Target, an Lrp/AsnC ligand binding domain-containing protein from Paracoccaceae: MECVFVQVRCVPGETYRVAEEIVQRELHSELYSTSGDFDLLLKMYIPSDTDIGLFINDNLRTIKGIERTLTTLTFNAF

Starting binder, a nanobody (VHH): QVQLVEYGGGSVQAGGYLRLSCVASGSIRGILRSGWYRQAPGKERELVASISIYGDTKYADSVKGRFTISRDNAKNTVYLQMNSLKPEDTAVYYCAALIENPAFRNYWGQGTQVTVSS

Predicted complex (target, then binder):
Amino acid sequence: MECVFVQVRCVPGETYRVAEEIVQRELHSELYSTSGDFDLLLKMYIPSDTDIGLFINDNLRTIKGIERTLTTLTFNAF
Amino acid sequence: QVQLVEYGGGSVQAGGYLRLSCVASGSIRGILRSGWYRQAPGKERELVASISIYGDTKYADSVKGRFTISRDNAKNTVYLQMNSLKPEDTAVYYCAALIENPAFRNYWGQGTQVTVSS
Repeated sequence: MECVFVQVRCVPGETYRVAEEIVQRELHSELYSTSGDFDLLLKMYIPSDTDIGLFINDNLRTIKGIERTLTTLTFNAF
Repeated sequence: QVQLVEYGGGSVQAGGYLRLSCVASGSIRGILRSGWYRQAPGKERELVASISIYGDTKYADSVKGRFTISRDNAKNTVYLQMNSLKPEDTAVYYCAALIENPAFRNYWGQGTQVTVSS
């Protein structure tokens, strides 16, 4: 499993609807609302034999109400 | 810690009514959706009714027209009015809610027994 963090920017007024869908699809290990240019911070685990960009496009960006995402890869926890 | 506690379960005759309530306590930033699920012996847990933060409701087909979900946001409480009860409504009823604190997580109550006698 690969650990990534995804910042999610939502259509105004859709943040809670997007958050509910993320949880229903079981995409998250952790999910938070945030201030700034993005509305949600999503921690997720992706299968190691999977293209991370494709996984996000197929499983996350298909949720209605997402305007953009920013993926941060991780290597090791300290 | 967030807790959900159900009230109002019990035994009634067919054609009777019950009102369930579920109180959420603890540090809560928001409740995005809350609802009621039920599980009869030997069956999977199924959605009965839910209500979103926007007031959108969903009902299982088997309860439409008989059950009504509502909420009181000031009290962090969700209600299920169950009318025209049938023996097939017999189950453990669970409150569930998607709550932000500070992470978005699903919480479940311990369940309350509803028994409908023929």

The site combined a target helix carrying Tyr16, Arg17, Ala19, Glu20 and Val23 with strand residues Leu31, Tyr32, Ser33 and Leu40 and an adjoining loop at Gly13. The binder's CDR1 and CDR2 faced the helix, while CDR3 spanned helix and strand. Residues were numbered sequentially along each chain, not by an antibody scheme.

All structures and outcomes were computed rather than measured, with each effect drawn from a comparison of predicted interfaces. Every mutant was built on and judged against the best design so far, called the template, and edits always refer to the binder.

The first mutant, Asp56Glu with Phe104Tyr, was predicted to impair binding. Glu56 preserved the CDR2 salt bridge to target Arg17. In CDR3, Tyr104 kept the phenylalanine's packing between helix and strand and added a hydrogen bond to target Ser33, but binder Glu100 lost its bond to target Tyr16. The hydroxyl may have disturbed the local polar network, although the edits were not separated.

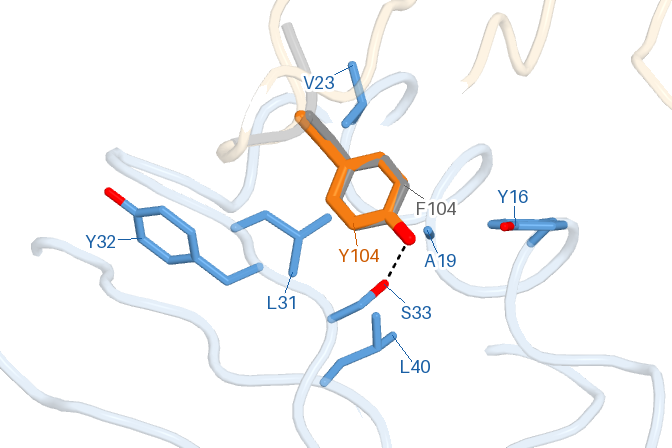
Phe104Tyr near target Tyr16, Leu31, Tyr32 and Ser33, with the old side chain gray, the new one orange and target residues blue. Here and below, any dashes link polar atoms that lie close in one sampled model; the text follows the consensus of the predictions, so the two can differ.

Ile53Pro with Phe104Tyr was far less likely to bind, by the model. No reliable binding arrangement emerged. Ile53 had rested against target Tyr16, and proline would both shorten that side chain and restrict the CDR2 backbone. Since the previous mutant had docked with Tyr104, proline was the likelier cause.

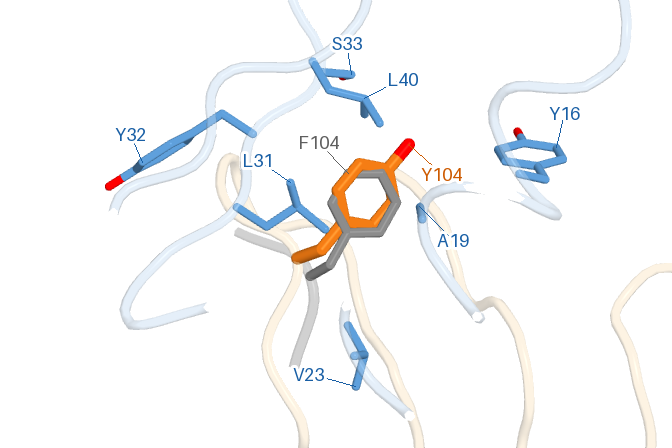
Phe104Tyr with target Tyr16, Ala19, Leu31, Tyr32 and Ser33.

Leu32Ala with Thr57Ile ranked better, and both edits entered the template. Ala32 in CDR1 still packed against target Tyr16, whereas position 57 in CDR2 had no lasting contact before or after. Binder Tyr54 gained packing and a backbone hydrogen bond with target Tyr16, and binder Glu100 reached the backbone of target Ser33. A smaller residue at 32 may have let the loops settle closer, but neither edit was tested alone.

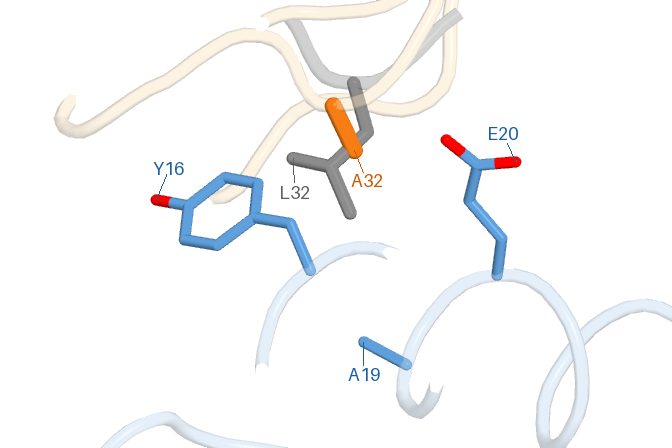
Leu32Ala beside target Tyr16, Ala19 and Glu20.

Glu100Ser and Ala103Ser, both in CDR3, were together computed to be strongly unfavorable. Glu100 had hydrogen-bonded to target Tyr16 and to both the side chain and backbone of target Ser33, and the shorter serine held none of these bonds. Ser103 stayed against target Tyr32 and bonded to the backbone of target Leu31, which apparently did not compensate.

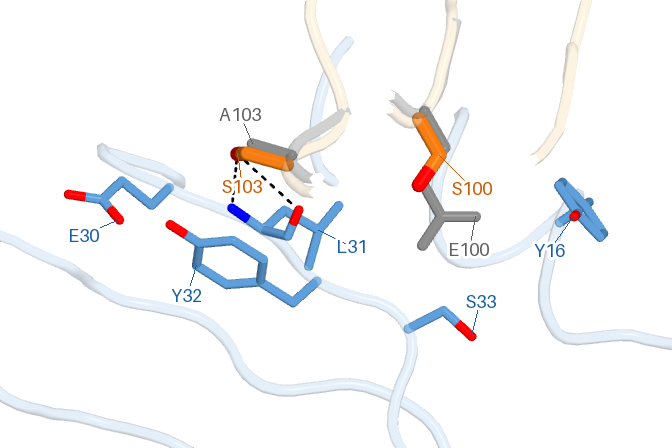
Glu100Ser and Ala103Ser with target Tyr16, Leu31, Tyr32 and Ser33.

Arg33His in CDR1 was predicted to impair binding severely. Arginine had lain against target Glu20 and formed a salt bridge with it. Histidine, shorter and mostly neutral, kept the packing but offered only a hydrogen bond, suggesting that the charge pair mattered. New contact between binder Tyr54 and target Gly13 did not offset the change.

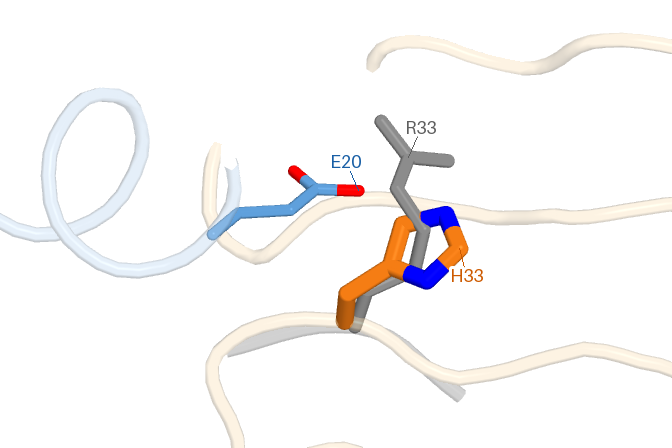
Arg33His opposite target Glu20.

Gly30Ala was more likely to bind, by the model, and was carried forward. Glycine at this CDR1 position had only grazed target Tyr16, whereas the alanine methyl group packed against it. The gain plausibly came from covering more of the aromatic residue, perhaps helped by a less flexible loop.

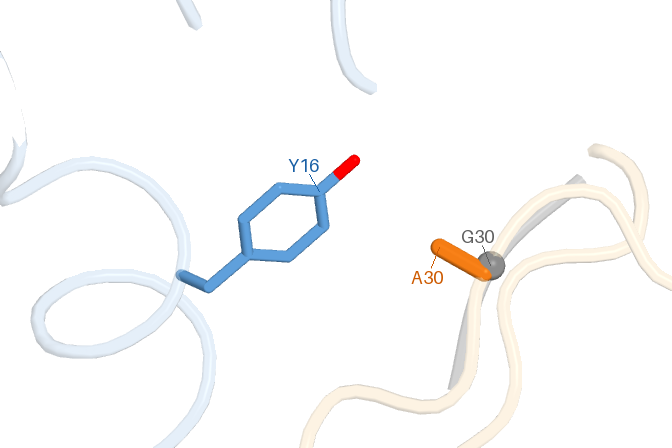
Gly30Ala next to target Tyr16.

Ser52Asp in CDR2 was computed to be unfavorable. The serine had made only marginal contact with target Glu20, and aspartate put a larger, negatively charged group beside that carboxylate. Repulsion, possibly with crowding, was a reasonable explanation.

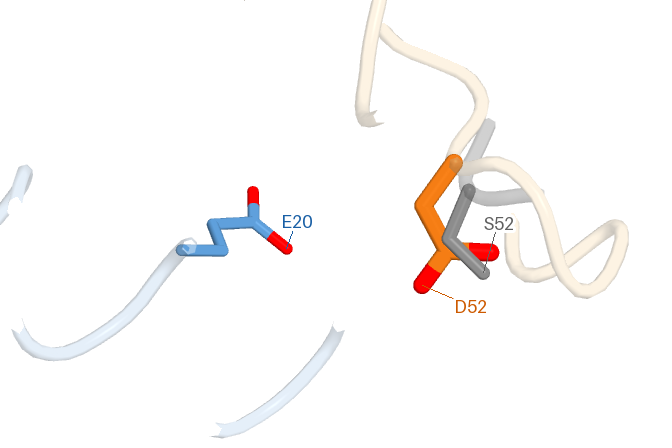
Ser52Asp near target Glu20.

Ser52Asp combined with Lys58Asp ranked far worse. The model could no longer place the binder with confidence. Lys58 had no persistent target contact, yet reversing its charge deepened the loss seen with Asp52 alone. An increasingly acidic CDR2 may have been poorly suited to the surface around target Glu20.

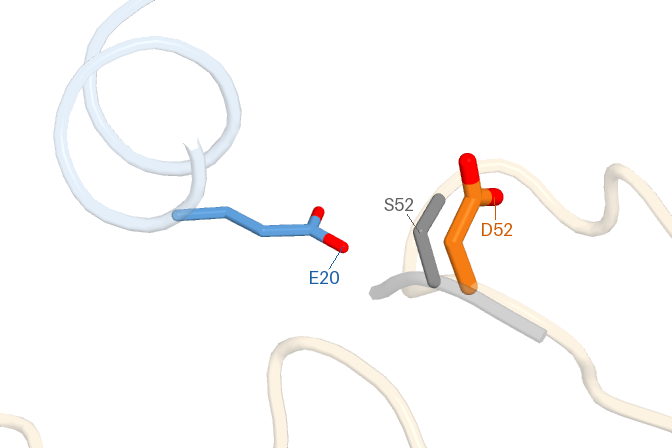
Ser52Asp, from the double mutant, with target Glu20.

Asn101Leu in CDR3 was less likely to bind, by the model. Neither side chain engaged the target consistently, so the contacts did not explain the result. Leucine may have altered the loop's preferred shape.

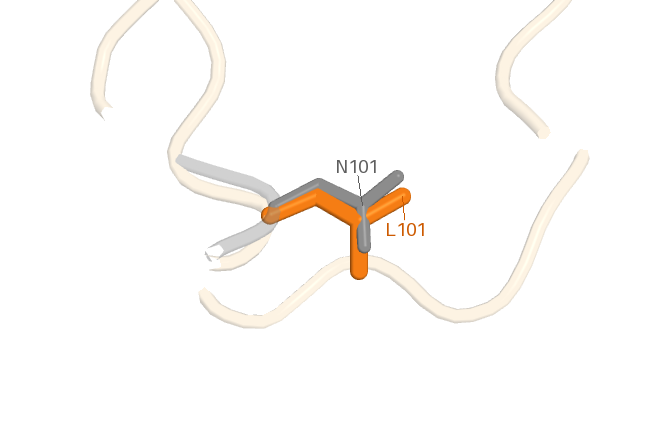
Asn101Leu, with no target residue close enough to be drawn.

Arg33Lys with Pro102Trp was computed to be highly unfavorable. Lys33 retained the packing and salt bridge with target Glu20, and Trp102 lay against target Tyr32 as proline had. However, binder Glu100 lost its hydrogen bond to the backbone of target Ser33. Removing the proline may have loosened CDR3, or lysine may have been a poor substitute for arginine's broad guanidinium group; the pair could not distinguish these possibilities.

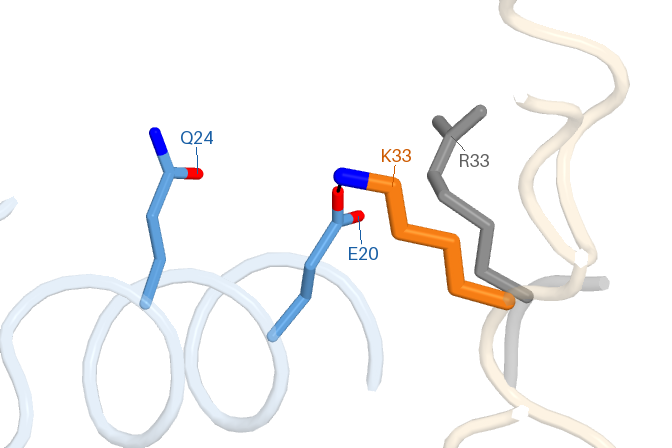
Arg33Lys with target Glu20 and Gln24.

Glu100Arg with Phe104Gly was predicted to impair binding greatly. No dependable pose was found. In this template, Glu100 bonded to target Ser33, while Phe104 packed among target Tyr16, Ala19, Leu31, Tyr32 and Ser33 and made a backbone-to-backbone hydrogen bond with Leu31. Reversing the charge of one and deleting the ring of the other probably removed most of the hold provided by CDR3.

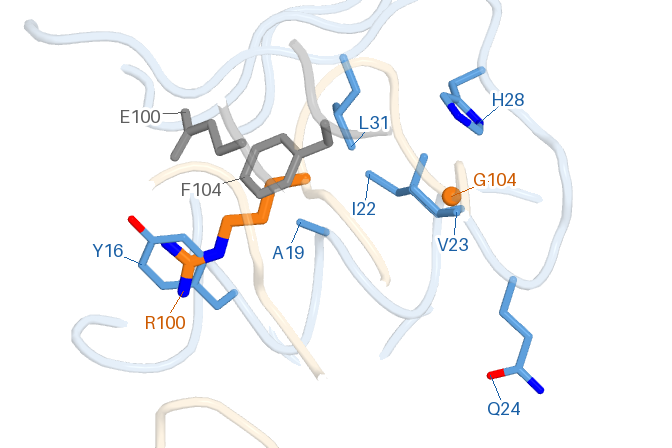
Glu100Arg and Phe104Gly laid onto the template's pose, with target Tyr16, Ala19, Val23 and Leu31.

Ala30Ser with Ala103Pro ranked worse. Ser30 remained against target Tyr16 and Pro103 against target Tyr32, so the contacts gave no clear reason. A hydroxyl might suit the tyrosine surface less than a methyl group, or a second consecutive proline might strain CDR3.

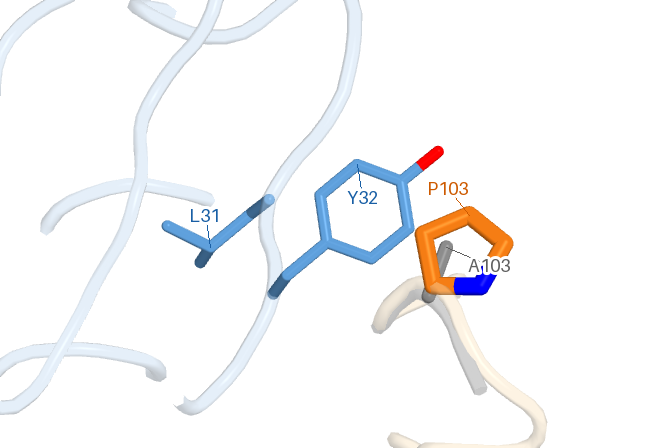
Ala103Pro beside target Leu31 and Tyr32.

Arg33Tyr was much less likely to bind, by the model. The aromatic ring still lay against target Glu20, but the salt bridge was gone. As with histidine, occupying the space without a full positive charge appeared insufficient.

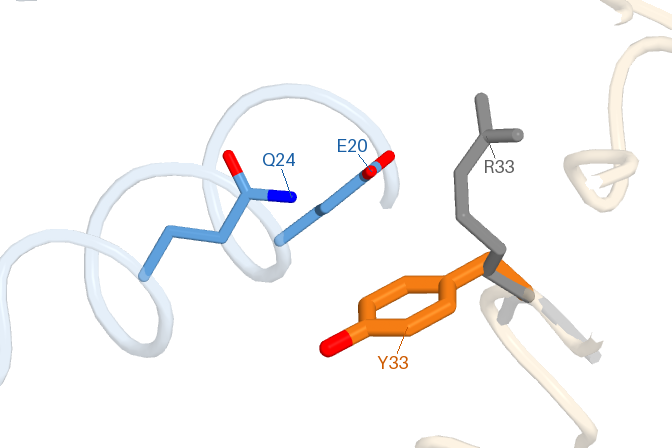
Arg33Tyr opposite target Glu20 and Gln24.

Asp56Asn with Glu100Lys ranked far worse. The mutant yielded no trustworthy complex. Asp56 no longer held its original salt bridge to target Arg17 in this template, making its neutralization the less likely cause. Lysine, by contrast, could not accept the hydrogen bonds that Glu100 had received from target Ser33.

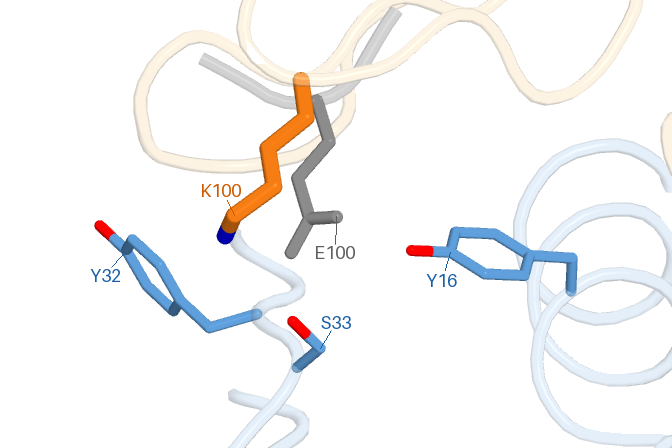
Glu100Lys laid onto the template's pose, with target Tyr16, Tyr32 and Ser33.

Ala30Gly with Asn106Tyr was predicted to impair binding. Restoring glycine reduced the packing on target Tyr16 to a glancing contact. In CDR3, Tyr106 packed against target Val23, which asparagine had scarcely reached. The earlier gain from Ala30 suggested that the reversion was costly, leaving the tyrosine's own effect unresolved.

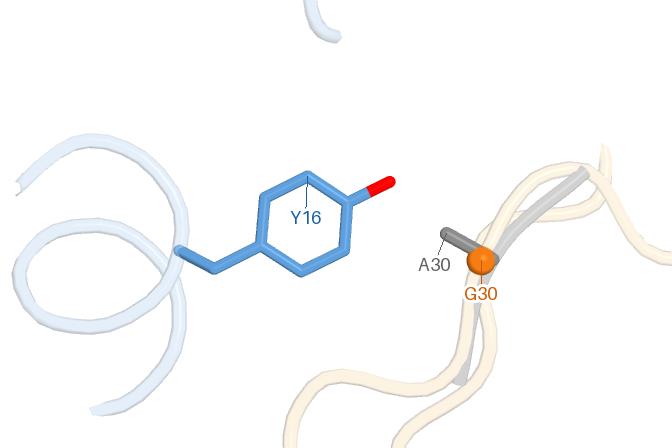
Ala30Gly next to target Tyr16.

Arg33Ile was computed to be strongly unfavorable. Isoleucine maintained contact with target Glu20 but gave its carboxylate neither a countercharge nor a hydrogen-bond donor. Every single substitution at this position had thus lost the salt bridge and fared much worse, despite keeping the packing.

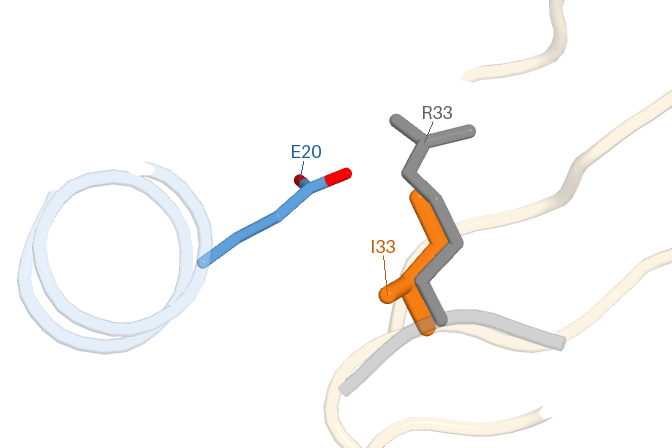
Arg33Ile opposite target Glu20.

Ser52Leu ranked worse. Leucine packed against target Arg17 and Glu20, where serine had hardly made contact, but this placed a hydrophobic group against charged residues that favor hydration. Taken with Ser52Asp, the result suggested that the position suited a small, uncharged side chain.

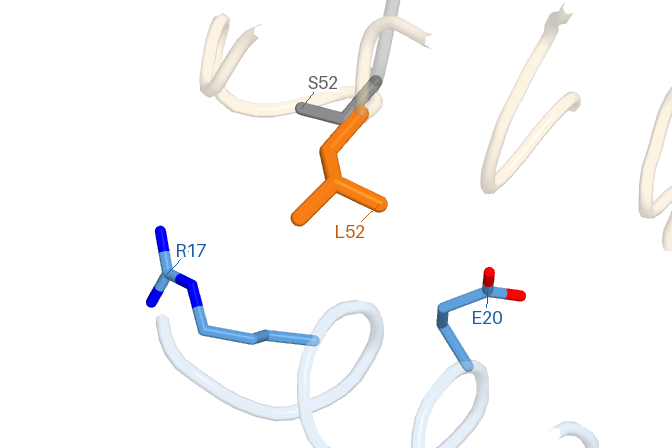
Ser52Leu with target Arg17 and Glu20.

Glu100Asn was far less likely to bind, by the model. Asparagine kept a hydrogen bond to the side chain of target Ser33 but lost the one to its backbone. This single edit isolated the importance of Glu100 and suggested that its reach, its charge or both were needed, consistent with the serine, arginine and lysine mutants.

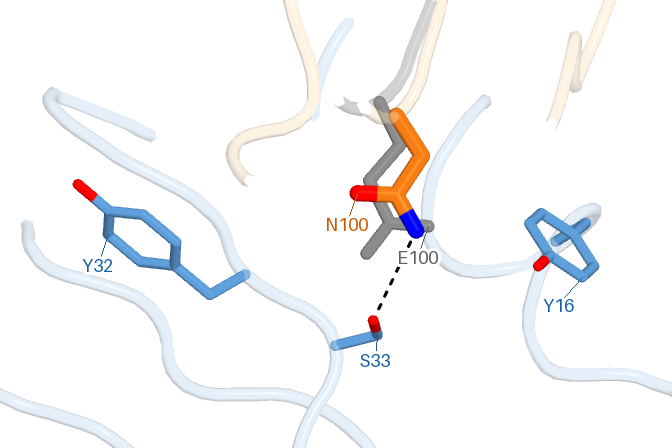
Glu100Asn with target Tyr16, Tyr32 and Ser33.

The best design overall carried Gly30Ala, Leu32Ala and Thr57Ile. It ranked far better than the starting binder, and its interface was predicted with moderate confidence.

Its sequence was: QVQLVEYGGGSVQAGGYLRLSCVASGSIRAIARSGWYRQAPGKERELVASISIYGDIKYADSVKGRFTISRDNAKNTVYLQMNSLKPEDTAVYYCAALIENPAFRNYWGQGTQVTVSS

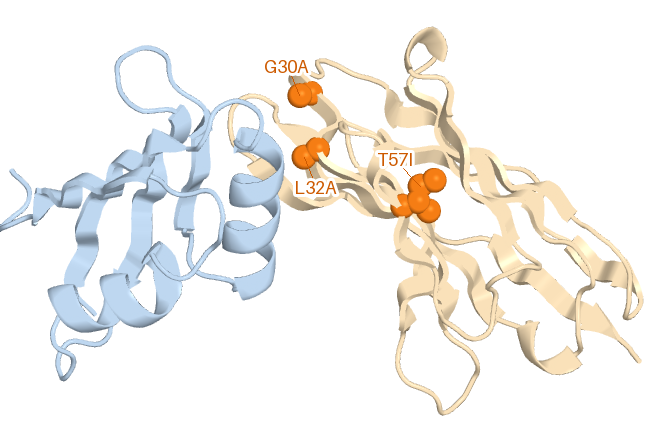
The whole final complex, with the target pale blue, the binder pale orange and side chains that differ from the start shown as orange spheres.

The predictions favored close, compact packing around target Tyr16, supplied by binder Ala30, Ala32 and Ile53, with binder Tyr54 hydrogen-bonding to the backbone of target Gly13, Thr15 and Tyr16. Support for Ala30 was direct, whereas Ala32 was supported only together with Ile57. The clearest preferences were for arginine at binder position 33, salt-bridged to target Glu20, and glutamate at binder position 100, bonded to both the side chain and backbone of target Ser33. Binder Phe104 provided an aromatic anchor between helix and strand, although it was never varied alone. Binder Leu98 against target Glu20 and Val23, and binder Pro102 and Ala103 against target Tyr32, completed the interface.

The predictions argued against neutral residues at binder position 33, shorter or positive ones at 100, acidic or bulky ones at 52, and leucine at 101. Proline at 53 and tyrosine or glycine at 104 were also disfavored, though only in combination with other edits. Added contact was not enough by itself: the model favored filling the small gap at target Tyr16 while keeping the polar links to target Glu20 and Ser33 intact.